Mutating a minibinder against a HigA family antitoxin

A glutamate on one helix of the target, a HigA family addiction module antitoxin from Actinomycetes, marks the site studied here, offering hydrogen bonds through both its side chain and its backbone. All structures and binding outcomes below are computed rather than measured.

Target sequence: MSDFAPIHPEEILATEFLAPLGINPYKLAQATHLDQTRIGQIIKGQRAVTATTALRLSRALGTSEMFWVNLQSRYDTEVAKESEHADLDSITPLVCAADEVAPTVKVSTKVARKPNLLRHK

Starting 73-residue minibinder: SLDAAIERLAEAVVDRAAELGPSAEKRDRIREAVKERARYYFDEPKDVEQILRRVQEGKSKFFGPIVEEILRQ

Backbone model:
């Protein structure tokens, strides 16, 4: 069962705040001191929620200060993870849990060290 | 605490879903799925409590897809 589908911040805004509370985009624009065009773009998913917009939404809607920026960051991270999955999985950490130097990704050591030292593989 | 708020949210979602007649096993699955999703998206009790209020009023759609999927199974 997958519940990993990323949820757009605008979906939460529309379904959990605007519709249930009877807040139309005009009222939201007034309360946040943002213009209606920006609000409309956010609601349509055409504009990301920036930090300054997130603060204004948090004040207008009574959420915690980090609520909207964290939702946007989680969405952006999930999208990036899906689009870059293979490359991300190929990254070998330089830092491990015990503060030990991470082992080098194998072994150009057999060869001498010329061409292989530039790629960590 | 955040965990306590999430527990209350999950119970409220289960209570709303009870109107659809899920078995006890499906109610448990709904509860755990709601908790897992809420932990991923919400960091503060006050945010969870806002969603909880919408659920209690029957005005939240946030967990609808999860509930519908589990009921379909």
């Amino acid at each position: 069962m997958s519940d990993f589908a990323p949820i757009h911040p605008e979906e939460i805004l529309a379904t959990e705040f605007l519709a249930p509370l009877g807040i139309n985009p005009y009222k939201l624009a007034q309360a946040t001191h943002l213009d209606q065009t920006r609000i409309g773009q956010i609601i349509k998913g055409q504009r990301a929620v920036t930090a300054t917009t997130a603060l204004r939404l948090s004040r207008a809607l009574g959420t915690s200060e980090m609520f909207w920026v964290n939702l946007q960051s989680r969405y952006d991270t999930e999208v990036a993870k899906e689009s870059e999955h293979a490359d991300l999985d190929s990254i070998t950490p330089l830092v491990c849990a015990a503060d030990e130097v991470a082992p080098t990704v194998k072994v150009s050591t057999k060869v001498a060290r010329k061409p292989n030292l530039l790629r960590h593989k | 605490s955040l965990d306590a708020a999430i527990e209350r949210l999950a119970e409220a979602v289960v209570d709303r879903a009870a109107e659809l007649g899920p078995s006890a096993e499906k109610r448990d699955r709904i509860r755990e799925a709601v908790k897992e999703r809420a932990r991923y998206y919400f960091d503060e009790p006050k945010d969870v409590e806002q969603i909880l209020r919408r659920v209690q009023e029957g005005k939240s759609k946030f967990f609808g897809p999860i509930v519908e999927e589990i009921l379909r199974q």

That glutamate, target Glu16, meets the binder's third helix and the following loop, while the second helix lies against target Ile7 and Arg74. Each round mutates the incumbent, the best binder so far.

Round 1 tests Gln50Phe/Lys61Leu. Gln50, in helix 3, touches target Phe17 and hydrogen-bonds to the backbone of target Leu61 and Gly62; loop residue Lys61 bonds through its backbone to target Glu16. The modelled interaction gets weaker. The phenylalanine keeps only the Phe17 contact, and the leucine adds one with target Thr15. The lost hydrogen bonds may outweigh that gain.

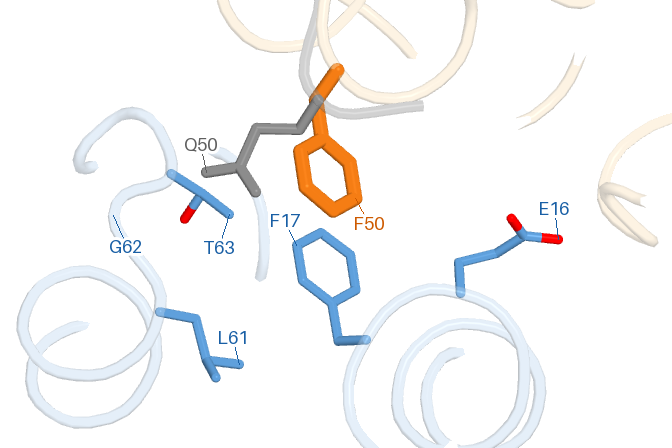
Gln50Phe, with the old side chain gray, the new one orange, and target residues including Phe17, Leu61 and Gly62 blue. Only one of the repeated predictions is pictured each time, with dashes for its possible hydrogen bonds; the description keeps to bonds found in a majority of the models.

Round 2 makes Asp43Val/Glu44Ser in the loop after helix 2. Asp43 hydrogen-bonds to target Asn70 and forms a salt bridge with target Arg74, while Glu44 touches target Ser64. The pair is predicted to destabilize the complex greatly. Both new residues merely graze the target, suggesting that the loop needs its polar contacts.

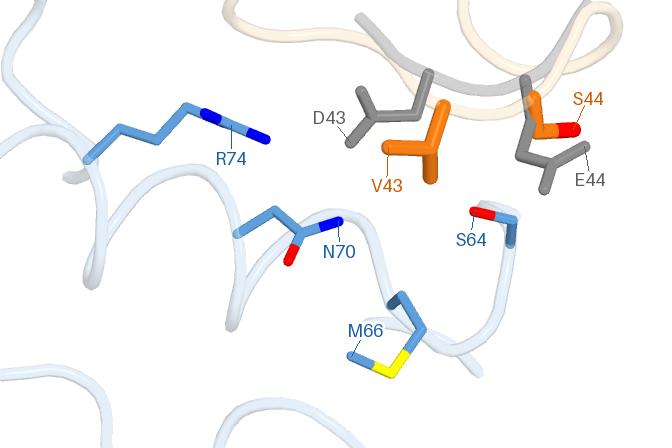
Asp43Val/Glu44Ser beside target Ser64, Met66, Asn70 and Arg74.

In round 3, Glu44Val/Lys61Val replaces loop residues touching target Ser64 and Glu16, respectively. The modelled interaction gets much weaker. Val44 hardly reaches Ser64, while Val61 keeps the backbone bond and meets target Glu11. Branched valines may suit these loops poorly, though the contacts do not explain so large an effect.

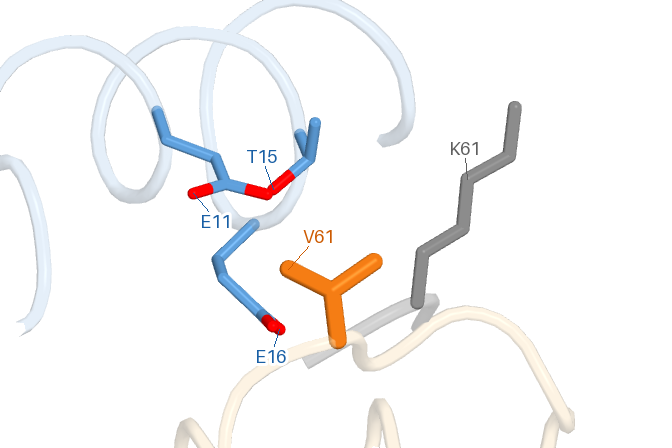
Lys61Val with target Glu11, Thr15 and Glu16.

Round 4 introduces Arg37Glu/Glu69Ser. Arg37, in helix 2, touches target Ile7 and bonds to the backbone of target Ala5; Glu69, in helix 4, has no lasting contact. The mutations are predicted to stabilize the complex and are carried forward. In a shifted pose, Glu37 forms a salt bridge with target Arg74 and Ser69 rests on target Phe4. Replacing a positive charge with a negative one near Arg74 plausibly helps, although either mutation could contribute.

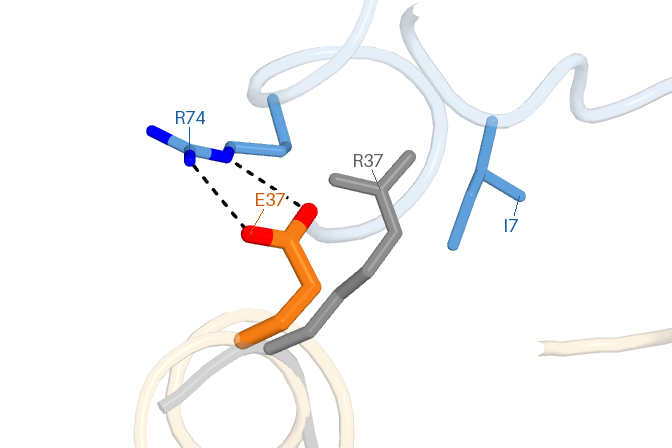
Arg37Glu with target Ile7 and Arg74, the old binder overlaid on the new pose.

Round 5 tries Glu44Asp/Ile70Arg, where Glu44 touches target Ser64 and Ile70, in helix 4, touches target Phe4. The modelled interaction gets stronger, and this design becomes the incumbent. Asp44 keeps the charge and contact with a shorter side chain, while Arg70 trades Phe4 for a salt bridge with target Asp3. Their contributions cannot be separated.

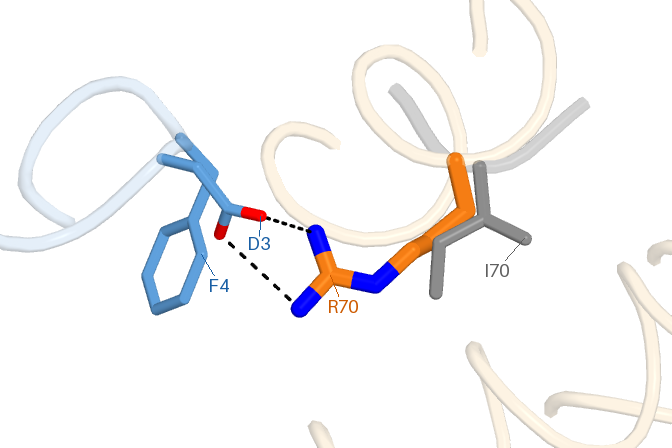
Ile70Arg near target Asp3 and Phe4.

Round 6 applies Arg54Leu/Arg70Val. Arg54, in helix 3, pairs with target Glu16, bonds to the backbone of target Thr15 and touches target Pro20; Arg70 pairs with target Asp3. The change is predicted to destabilize the complex sharply. Leu54 lies against Glu16 and Pro20 without polar bonds, and Val70 has no steady contact. Losing the bonds around Glu16 is a likely cause.

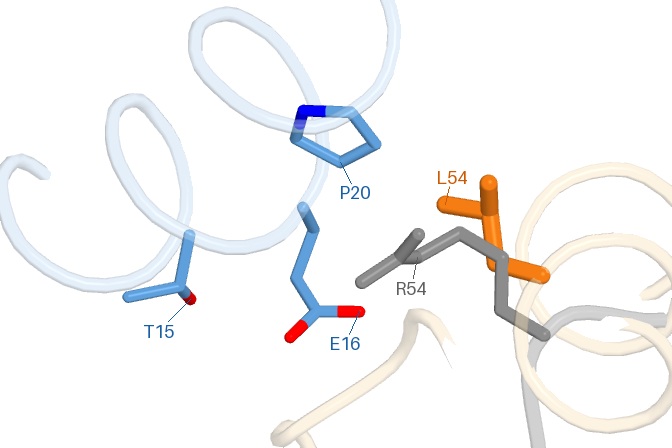
Arg54Leu with target Thr15, Glu16 and Pro20.

In round 7, Ile51Arg/Arg70Asn replaces a helix 3 residue resting on target Glu16 and the partner of target Asp3. The modelled interaction is essentially unchanged, so the incumbent stays. Arg51 gains a salt bridge and hydrogen bond with Glu16 and touches target Phe17, but Asn70 disengages and binder Phe62 loses its backbone bond to Glu16. Gains and losses may cancel.

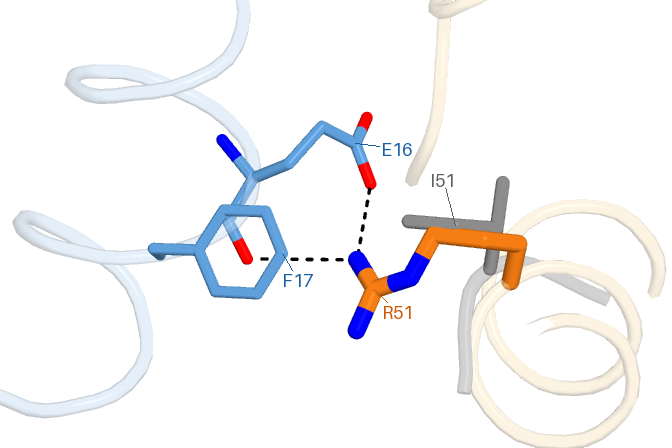
Ile51Arg beside target Glu16 and Phe17.

Round 8 tests Tyr40Glu/Lys61Phe. Tyr40, in helix 2, lies against target Arg74, and the Lys61 backbone bonds to target Glu16. The modelled interaction becomes far weaker. The pose moves, Glu40 takes over the Arg74 salt bridge from binder Glu37, and Phe61 only brushes Glu16. The second acid may compete with the first rather than add to it.

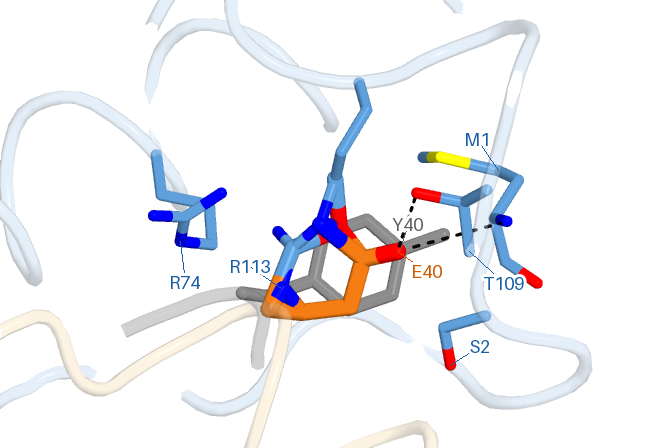
Tyr40Glu with target residues including Arg74, the old binder overlaid on the new pose.

Round 9 makes Glu37Gln/Arg54Asn, replacing the salt-bridge partners of target Arg74 and Glu16. This is predicted to destabilize the complex. Gln37 touches only target Phe4, while Asn54 hydrogen-bonds to Glu16 and still meets target Pro20. Neutral amides apparently make incomplete substitutes for the charged groups.

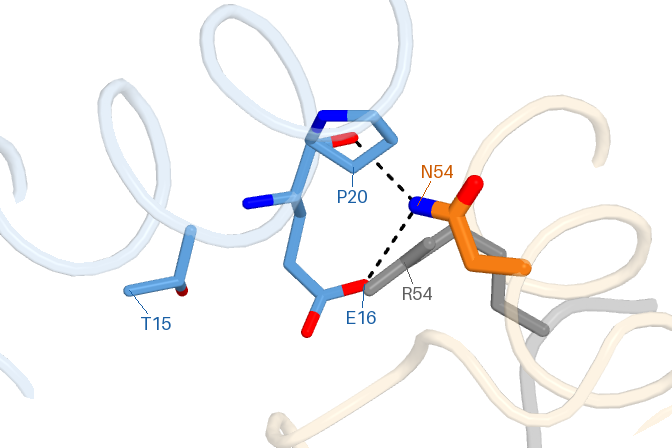
Arg54Asn with target Thr15, Glu16 and Pro20.

Round 10 introduces Ser69Ala/Arg70Val. Ser69 touches target Phe4 and bonds to the backbone of target Asp3, whose side chain pairs with Arg70. The modelled interaction gets stronger, and both mutations are kept. Ala69 stays on Phe4, Val70 has no lasting contact, and the Asp3 bonds vanish. The contacts do not explain the gain, though alanine may favor the helix. Because Val70 is tolerated here, Arg54Leu probably caused the loss in round 6.

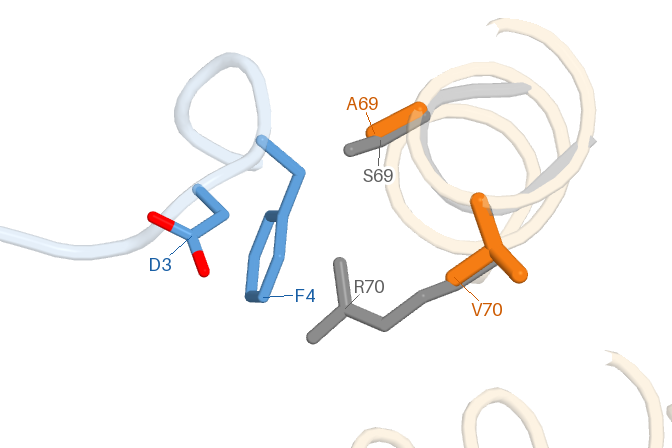
Ser69Ala/Arg70Val near target Asp3 and Phe4.

Round 11 tries Ser60Thr/Gln73Pro. Loop residue Ser60 hydrogen-bonds to target Glu16, and the terminal Gln73 grazes target Asp3. Together the mutations are predicted to destabilize the complex. Thr60 keeps its bond and Pro73 makes no steady contact, but binder Lys61 loses its backbone bond to Glu16. The added methyl group may disturb the loop.

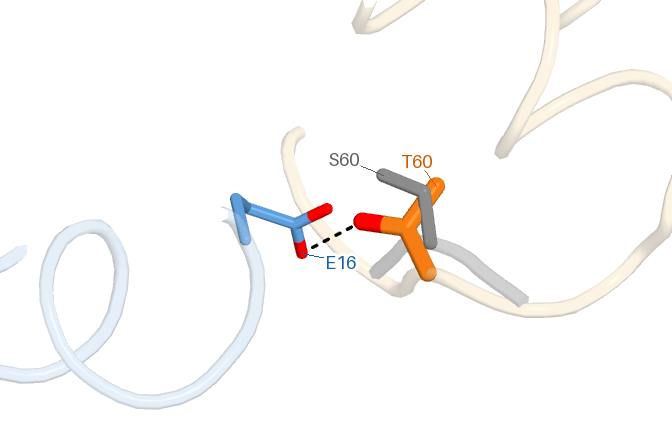
Ser60Thr beside target Glu16.

Round 12 applies Asp47Val/Pro65Asp. Asp47, in helix 3, touches target Thr63 and bonds to the backbone and side chain of target Ser64; Pro65, in helix 4, sits on target Phe4, Ala5 and Ile7. The modelled interaction gets much weaker. In a shifted pose, Val47 meets target Phe17, Thr63 and Phe67 without hydrogen bonds, and Asp65 scarcely makes contact. Each replacement seems to have unsuitable polarity for its surroundings.

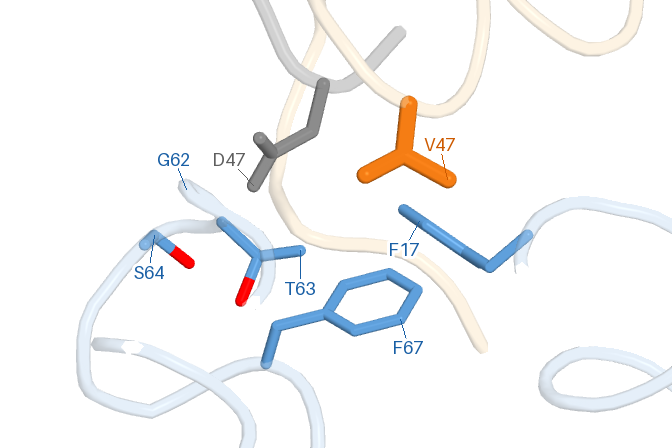
Asp47Val with target Phe17, Thr63, Ser64 and Phe67.

Round 13 tests Val14Leu/Phe62Leu. Val14, in helix 1, has no steady target contact, whereas loop residue Phe62 nestles among target Ile7, Ile12, Glu16 and Phe67. The pair is predicted to destabilize the complex severely. Leu14 stays off the interface, Leu62 loses Ile7 and Phe67, and the pose moves. Leucine probably underfills this hydrophobic patch, although Leu14 could also affect the fold.

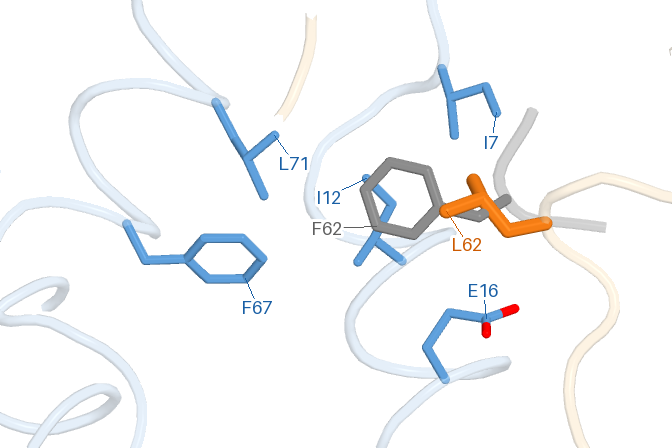
Phe62Leu among target Ile7, Ile12, Glu16, Phe67 and Leu71.

In round 14, Glu37Val/Pro65Phe replaces residues that both touch target Phe4 and Ile7, with Glu37 also pairing with target Arg74. The modelled interaction gets far weaker. The binder shifts, Val37 only skims the target, and Phe65 keeps Phe4 and Ile7 but loses target Ala5. The missing salt bridge or the bulkier ring could be responsible.

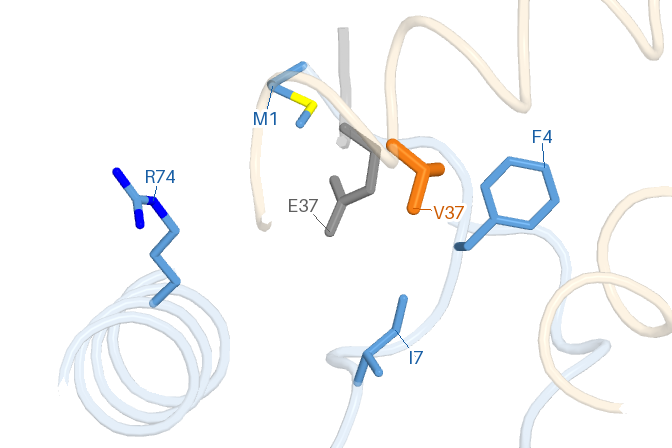
Glu37Val with target Phe4, Ile7 and Arg74.

Round 15 makes Glu37Gln/Arg54Leu at the positions paired with target Arg74 and Glu16. It is predicted to destabilize the complex greatly. The pose changes, Gln37 just brushes target Phe4 and Ile7, and Leu54 makes no polar bonds. The loss exceeds that with Asn54 in round 9, suggesting that hydrogen bonding at position 54 matters even without charge.

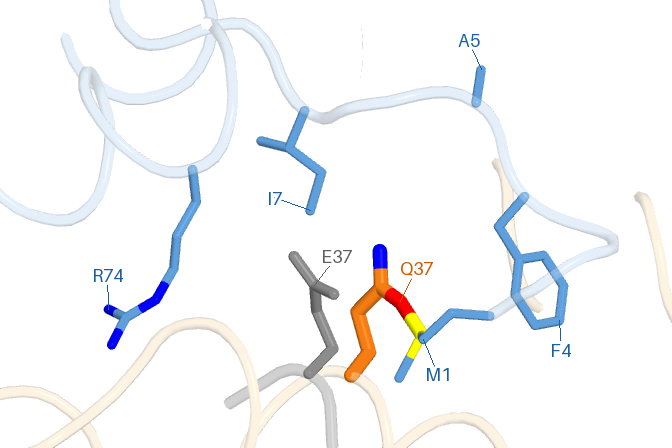
Glu37Gln with target Phe4, Ala5, Ile7 and Arg74.

Round 16 introduces Glu37Arg/Ala69Ser. Both old residues touch target Phe4, and Glu37 pairs with target Arg74. The modelled interaction becomes much weaker. In a shifted pose, Ser69 stays on Phe4, while Arg37 regains its bond to the backbone of target Ala5 but cannot pair with Arg74. Since Ser69 served in earlier incumbents, the charge reversal is the likelier main cause.

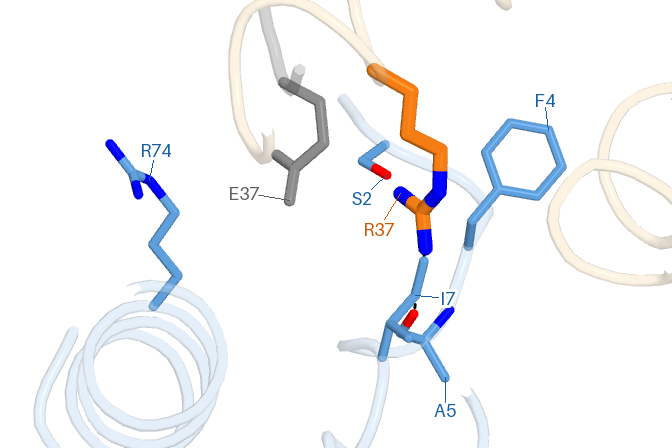
Glu37Arg near target Ser2, Phe4, Ala5, Ile7 and Arg74.

Round 17 tries Glu37Arg/Gln50Phe, replacing the partner of target Arg74 and a residue resting on target Phe17. The combination is predicted to destabilize the complex by a wide margin. Phe50 keeps that contact, and Arg37 reaches target Ala5 and Ile7. The lost salt bridge is again a probable cause.

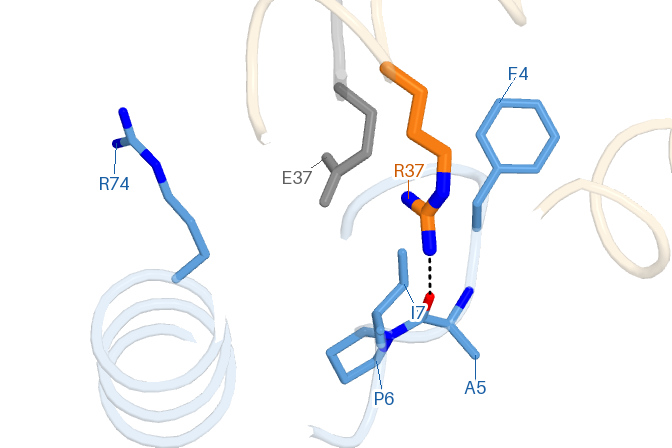
Glu37Arg with target Phe4, Ala5, Pro6, Ile7 and Arg74.

The best design is the incumbent from round 10, which differs from the start by Arg37Glu/Glu44Asp/Glu69Ala/Ile70Val. Its modelled interaction is much stronger than that of the starting binder, and its interface is predicted with confidence.

Final sequence: SLDAAIERLAEAVVDRAAELGPSAEKRDRIREAVKEEARYYFDDPKDVEQILRRVQEGKSKFFGPIVEAVLRQ

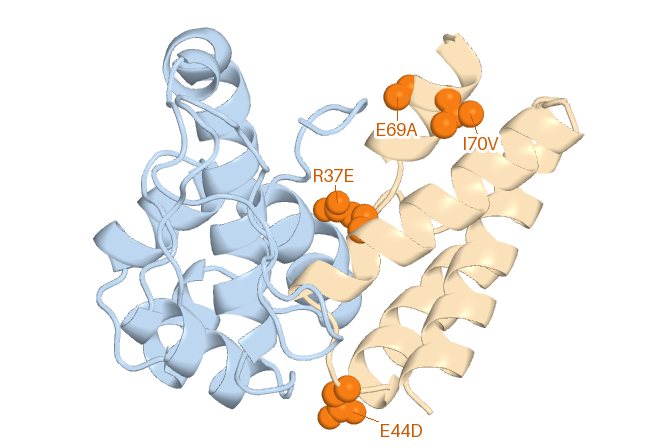
The final complex, with the target pale blue, the binder pale orange, and side chains that differ from the start as orange spheres.

Because the mutations come in pairs, preferences at single positions remain inferences. The predictions favor complementary charges: an acid at binder position 37 facing target Arg74, and arginine at 54 facing target Glu16, which also receives hydrogen bonds from binder residues 60 to 62. They favor aspartates at 43 and 47 to hydrogen-bond with target Ser64. For packing, they favor an aromatic ring at 62 against target Ile7, Ile12 and Phe67, and compact residues, proline at 65 and alanine at 69, on target Phe4. Binder Tyr40, Tyr41 and Phe42 cover target Arg74 and Phe67, though positions 41 and 42 are untested. A salt bridge to target Asp3 appears dispensable. The predictions disfavor neutral or positive residues at 37, hydrophobic replacements at 43, 47, 50, 54 or 61, an added acid at 40 or 65, and a smaller side chain at 62.